Student: The target is an ArsR family transcriptional regulator: MSARMHLSSAQDAHPRPPGDSDAYARAAEVLALLGDRTRLILLKRLAGGEADVSTLTRASGAARPAVSQHLARLRLAGVVSTRKDGRRVVYSLPEGPVRRVVDEALRLTDR

The starting design is a 65-residue minibinder: GPFAPLPGETPEERIARIERKLRRVRLVFQTLPDIPRSDPEATEADRAEDRRAHERIAAEVLAAP

How does it sit?

Tutor: Every structure and outcome here is a prediction, with no binding measurements behind it. In the binder's first helix, R24, L27 and V28 gather around target L76, while T31 meets target A72 and R75. D39 and E41, in the following loop, form salt bridges with target R64 and R58. The second helix runs along the target helix from R64 to R73. Each candidate makes replacements in the parent, the best binder so far.

Student: What does E49R+D50N+I57M do?

Tutor: Computed binding goes down. All three sit in the second helix, where E49 touches target P65 and I57 lies against target Q69 and R73. The candidate cannot be placed reliably, so the cause is unclear.

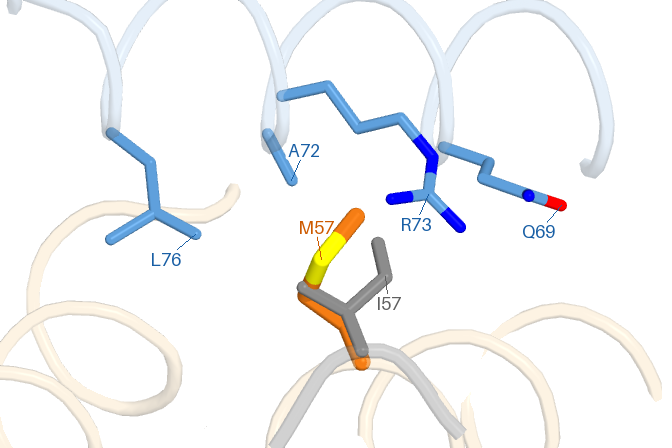
I57M overlaid on the parent's pose near target Q69, A72, R73 and L76, with the old side chain gray, the new one orange and target residues blue. These views use one predicted model apiece and draw its polar contacts as dashes; the text follows the consensus of the predictions, so the two can differ.

Student: And Q30I?

Tutor: It is disfavored by the calculation. Q30, in the first helix, only grazes target V89, and there is no trustworthy model of where isoleucine ends up.

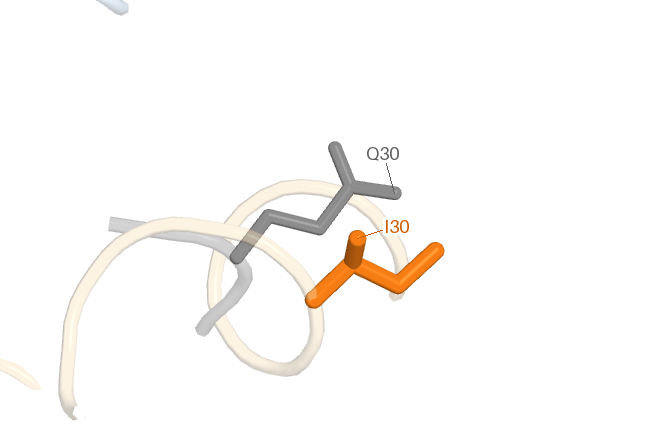
Q30I overlaid on the parent's pose.

Student: How about A53L?

Tutor: That is predicted to be damaging. A53 rests against target Q69. Leucine may be too bulky there, though its placement is uncertain.

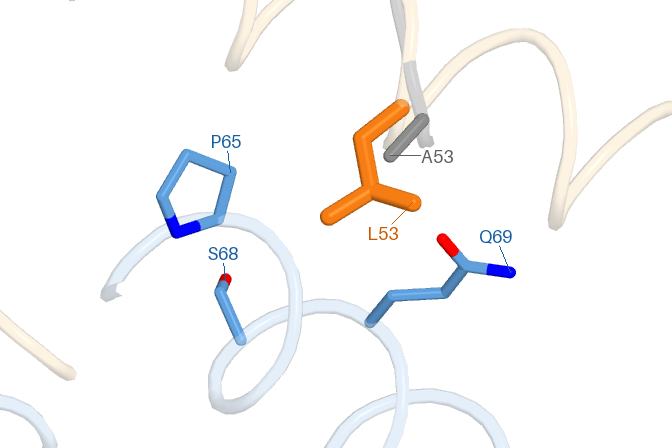
A53L overlaid on the parent's pose, with target P65, S68 and Q69.

Student: What happens with R24K+D50M+A53G?

Tutor: The modelled interaction gets much stronger, and this becomes the parent. Where D50 hardly reaches target R64, P65 and S68, methionine settles against them, plausibly because its flexible, nonpolar chain can cover that surface. K24 keeps the contact with target L76, G53 only brushes target Q69, and P33 now meets target V53. This candidate alone cannot apportion the credit.

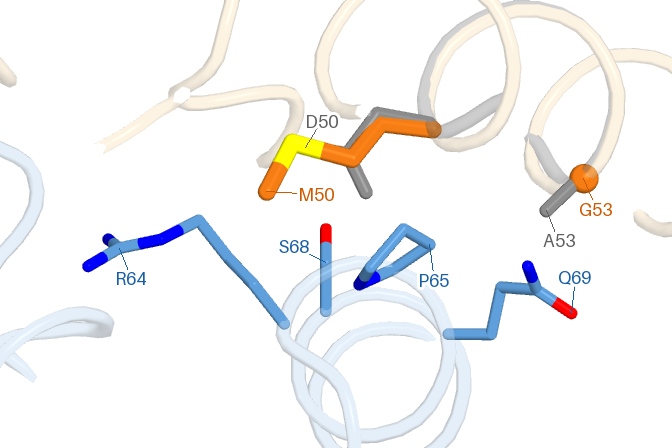
D50M and A53G with target R64, P65, S68 and Q69, the old binder overlaid on the new pose.

Student: And P33Y+M50N+I57M?

Tutor: It is predicted to bind more weakly. The binder shifts, Y33 lacks proline's contact with target V53, and N50 trades methionine's packing for a hydrogen bond to target S68. M57 adds target A72. Any of the three could be responsible.

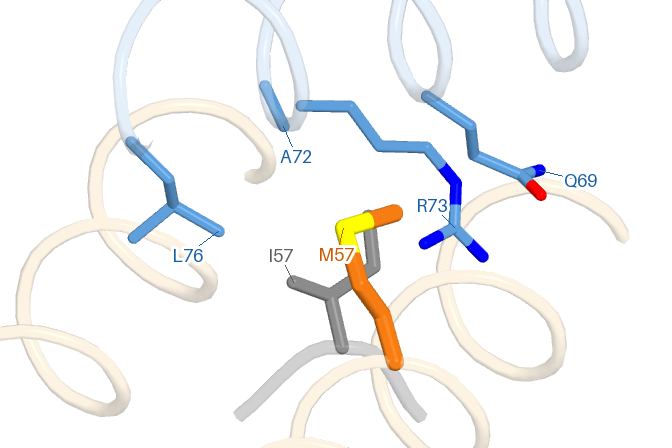
I57M with target Q69, A72, R73 and L76.

Student: What about P33E?

Tutor: Computed binding goes up, so E33 is carried forward. It gives up proline's contact with target V53 and finds no lasting partner. However, the binder shifts, and target R75 gains a hydrogen bond from T31 and a salt bridge from D34. The benefit may come from this repositioning, or from added negative charge near an arginine-rich surface.

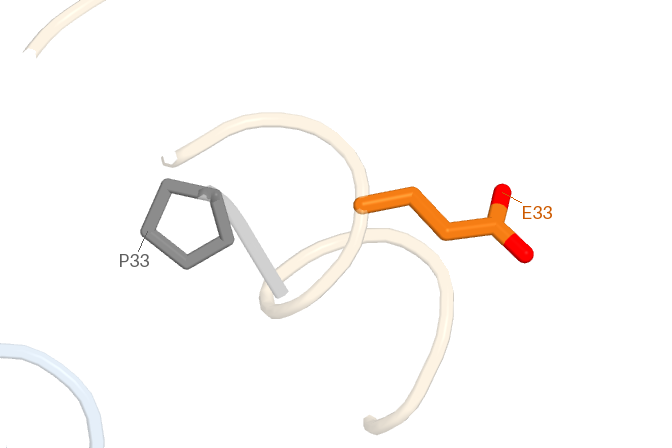
P33E, with the old binder overlaid on the new pose.

Student: How does L27D+Q30W+I57V fare?

Tutor: The calculation strongly disfavors it. Aspartate largely loses leucine's hold on target R75 and L76, tryptophan drops Q30's hydrogen bond to that arginine, and the shorter valine keeps target R73 but not Q69. The links from T31 and D34 to target R75 also disappear.

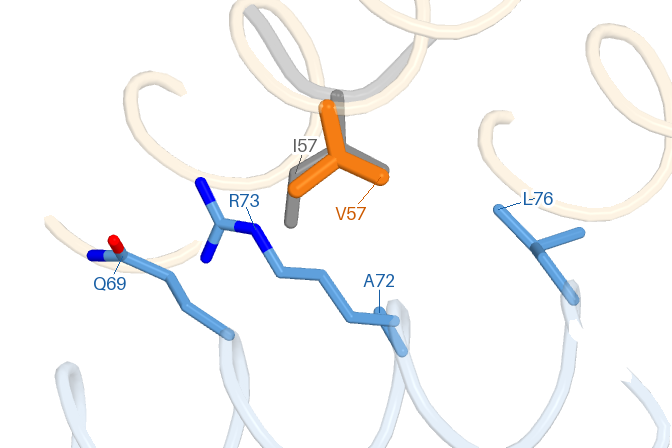
I57V with target Q69, A72, R73 and L76.

Student: And K24W+D46Q+I57S?

Tutor: Computed binding falls sharply. In the parent, K24 touches target L76, D46 meets target R64 and P65, and I57 covers target Q69 and R73. Disturbing them together may be too much, but no dependable pose shows what happens.

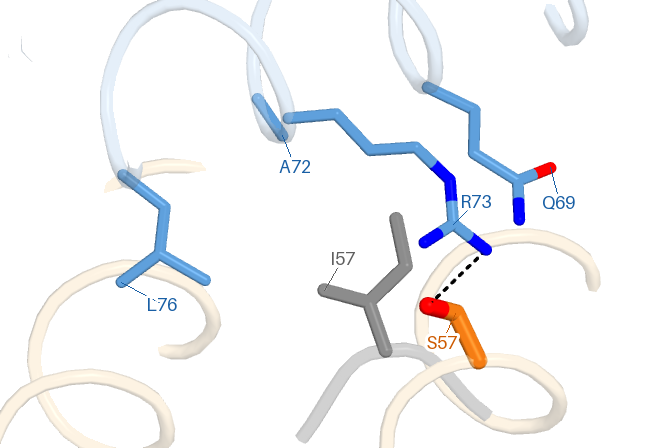
I57S with target Q69, A72, R73 and L76.

Student: What does M50D do?

Tutor: The modelled interaction gets weaker. Aspartate forms a salt bridge with target R64 and a hydrogen bond with target S68, yet binder D39 loses contacts with target S54 and R64. This reversal isolates methionine's advantage. Perhaps the polar bonds fail to repay the cost of stripping water from a charged group.

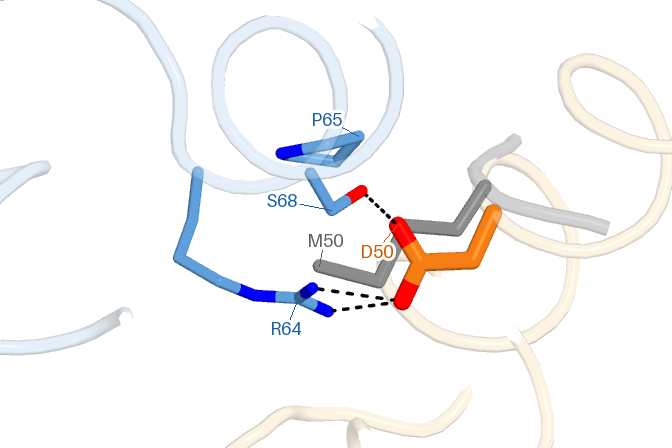
M50D with target R64, P65 and S68.

Student: How about D34V+E49T+I57Q?

Tutor: It is predicted to be very damaging. Valine cannot keep D34's salt bridge with target R75, and Q57 exchanges isoleucine's packing for a hydrogen bond to target Q69. T49 still touches target P65, but the binder shifts, and K24 and V28 come away from target L76.

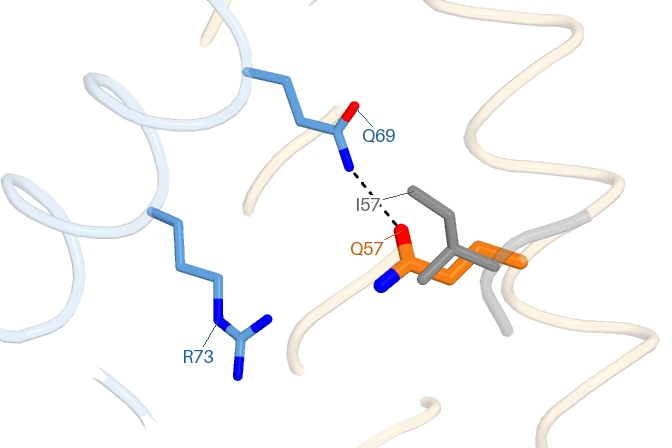
I57Q with target Q69 and R73, the old binder overlaid on the new pose.

Student: And K24D+R37N+D39T?

Tutor: It is predicted to be tolerated, with little change, and the parent stays. D24 still touches target L76. N37 loses contact with target R87 but removes a positive charge near target K84. T39 gives up the salt bridge with target R64, while binder D46 gains one. Losses and gains may cancel.

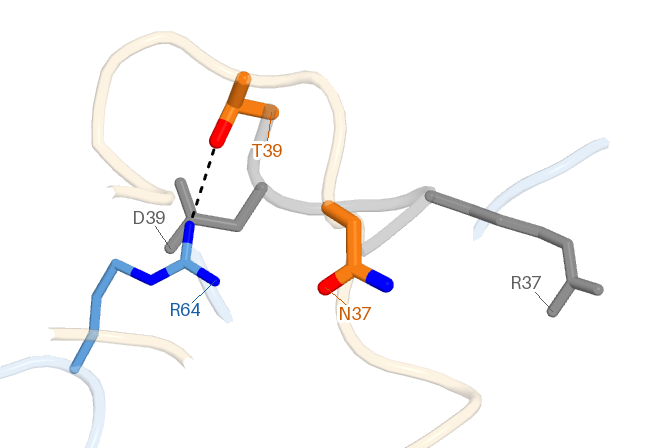
D39T and R37N with target R64, the old binder overlaid on the new pose.

Student: What happens with P36N?

Tutor: The calculation favors it, and it joins the parent. Neither residue holds a steady contact with the target, and binder S38 and M50 even lose contacts with target S54 and R64, respectively, so the interface does not explain the gain. Removing proline might ease the backbone late in the first helix.

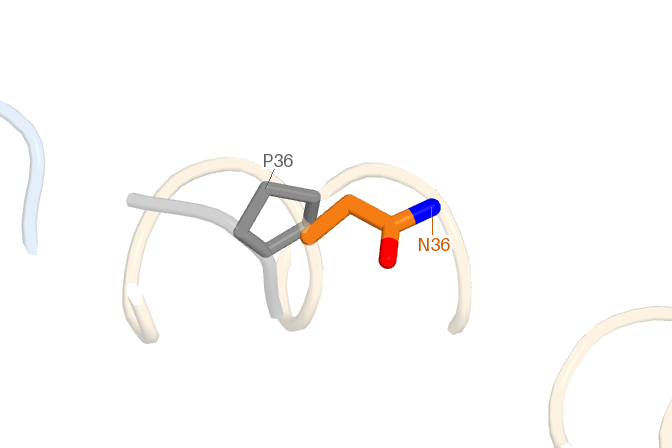
P36N in close-up.

Student: And T31L?

Tutor: This candidate is predicted to bind more weakly. Leucine touches target A72 and R75 but lacks the hydroxyl that hydrogen-bonds to the arginine. Binder D34 also switches its salt bridge from target R75 to K84. A small polar side chain seems the better fit.

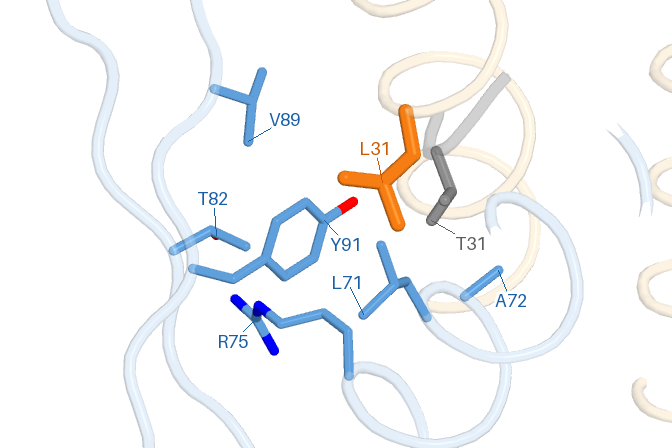
T31L with target L71, A72, R75, T82, V89 and Y91.

Student: What about I57P?

Tutor: Computed binding drops steeply. Proline retains target Q69 but loses R73. Having no backbone amide hydrogen, it probably also distorts the binder's second helix.

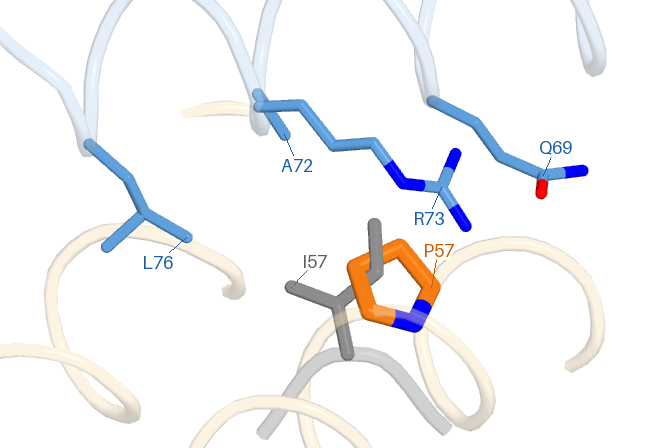
I57P with target Q69, A72, R73 and L76.

Student: And I57M by itself?

Tutor: It is disfavored by the calculation. Methionine keeps target Q69 and R73 and adds A72, so the contacts alone do not explain this. The stiffer, branched isoleucine may fit with less loss of freedom.

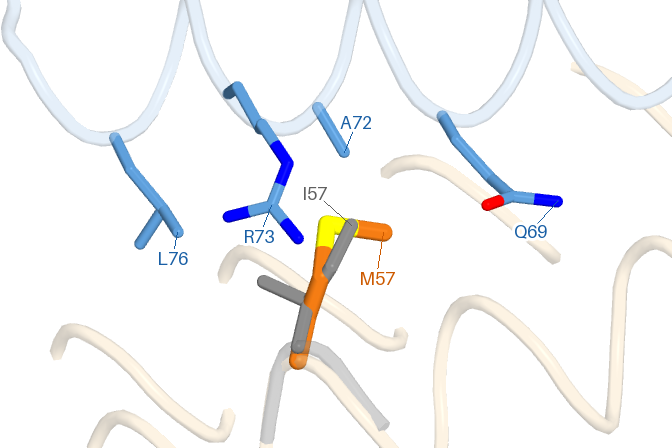
I57M with target Q69, A72, R73 and L76.

Student: How does I35M fare?

Tutor: The modelled interaction weakens. I35, in the first helix, nestles against target V53 and S68, and methionine keeps both while reaching target R64. Binder S38 swaps its hydrogen bond from the backbone of target V89 to R64, which might be a poorer arrangement.

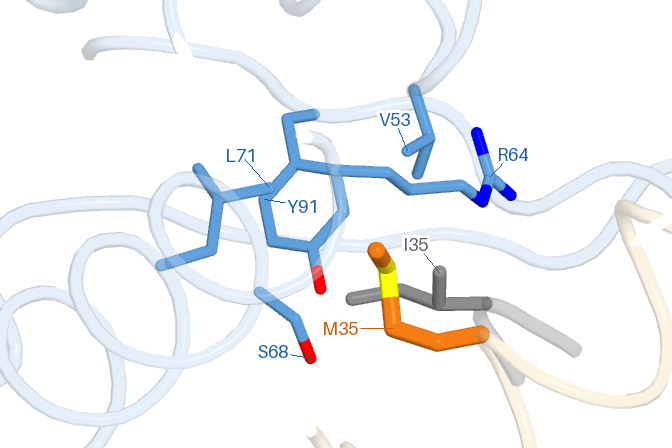
I35M with target V53, R64, S68, L71 and Y91.

Student: And L27Y?

Tutor: It is predicted to bind far more weakly. Tyrosine stays against target R75 but loses L76, and binder S38 lets go of target V89. Leucine's compact, nonpolar shape probably suits the target's leucine better than a large ring does.

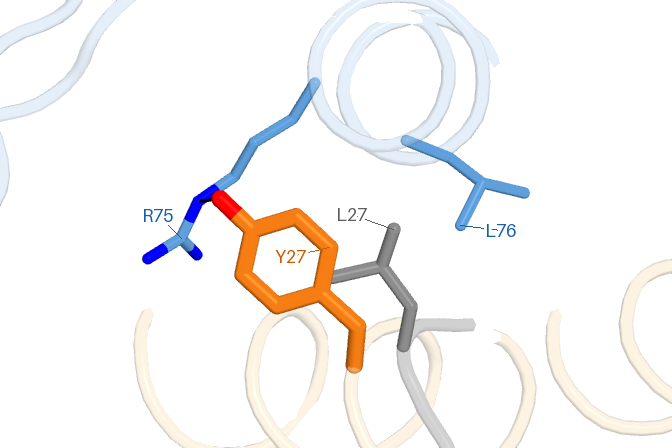
L27Y with target R75 and L76.

Student: Which design comes out best overall?

Tutor: The one carrying R24K+P33E+P36N+D50M+A53G, which has a confidently modelled interface and is predicted to bind far more tightly than the start: GPFAPLPGETPEERIARIERKLRKVRLVFQTLEDINRSDPEATEADRAEMRRGHERIAAEVLAAP

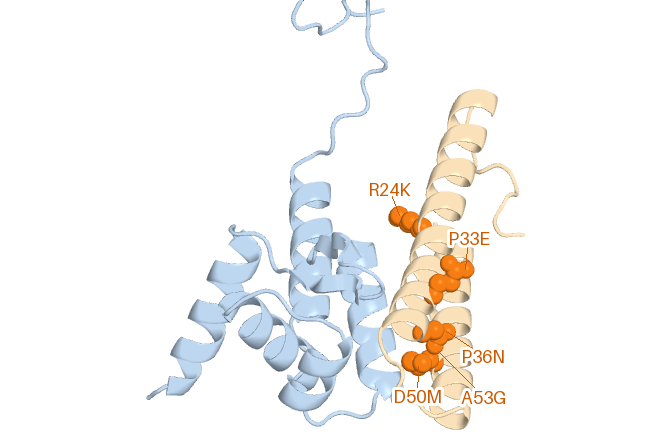
The whole final complex, with the target pale blue, the binder pale orange and side chains that differ from the start as orange spheres.

Student: So what does this target want from a binder?

Tutor: The predictions favor well-fitted nonpolar side chains along the target's helix: L27 and V28 at target L76, I35 at target V53 and S68, M50 at target P65 and S68, and I57 at target Q69 and R73. Around these, the favored design offers the target's arginines polar partners: T31 and D34 for R75, D39 and E41 for R64, and E60 for R73. Of those partners, only T31 is tested alone, and D39 can go in one combination.

The calculation also prefers glutamate at binder position 33 and asparagine at 36 to proline, without steady target contact, and position 53 seems best kept small. It argues against tyrosine at 27, leucine at 31 or 53, aspartate at 50, proline at 57, and methionine in place of isoleucine at 35 or 57, even though it reaches more of the target.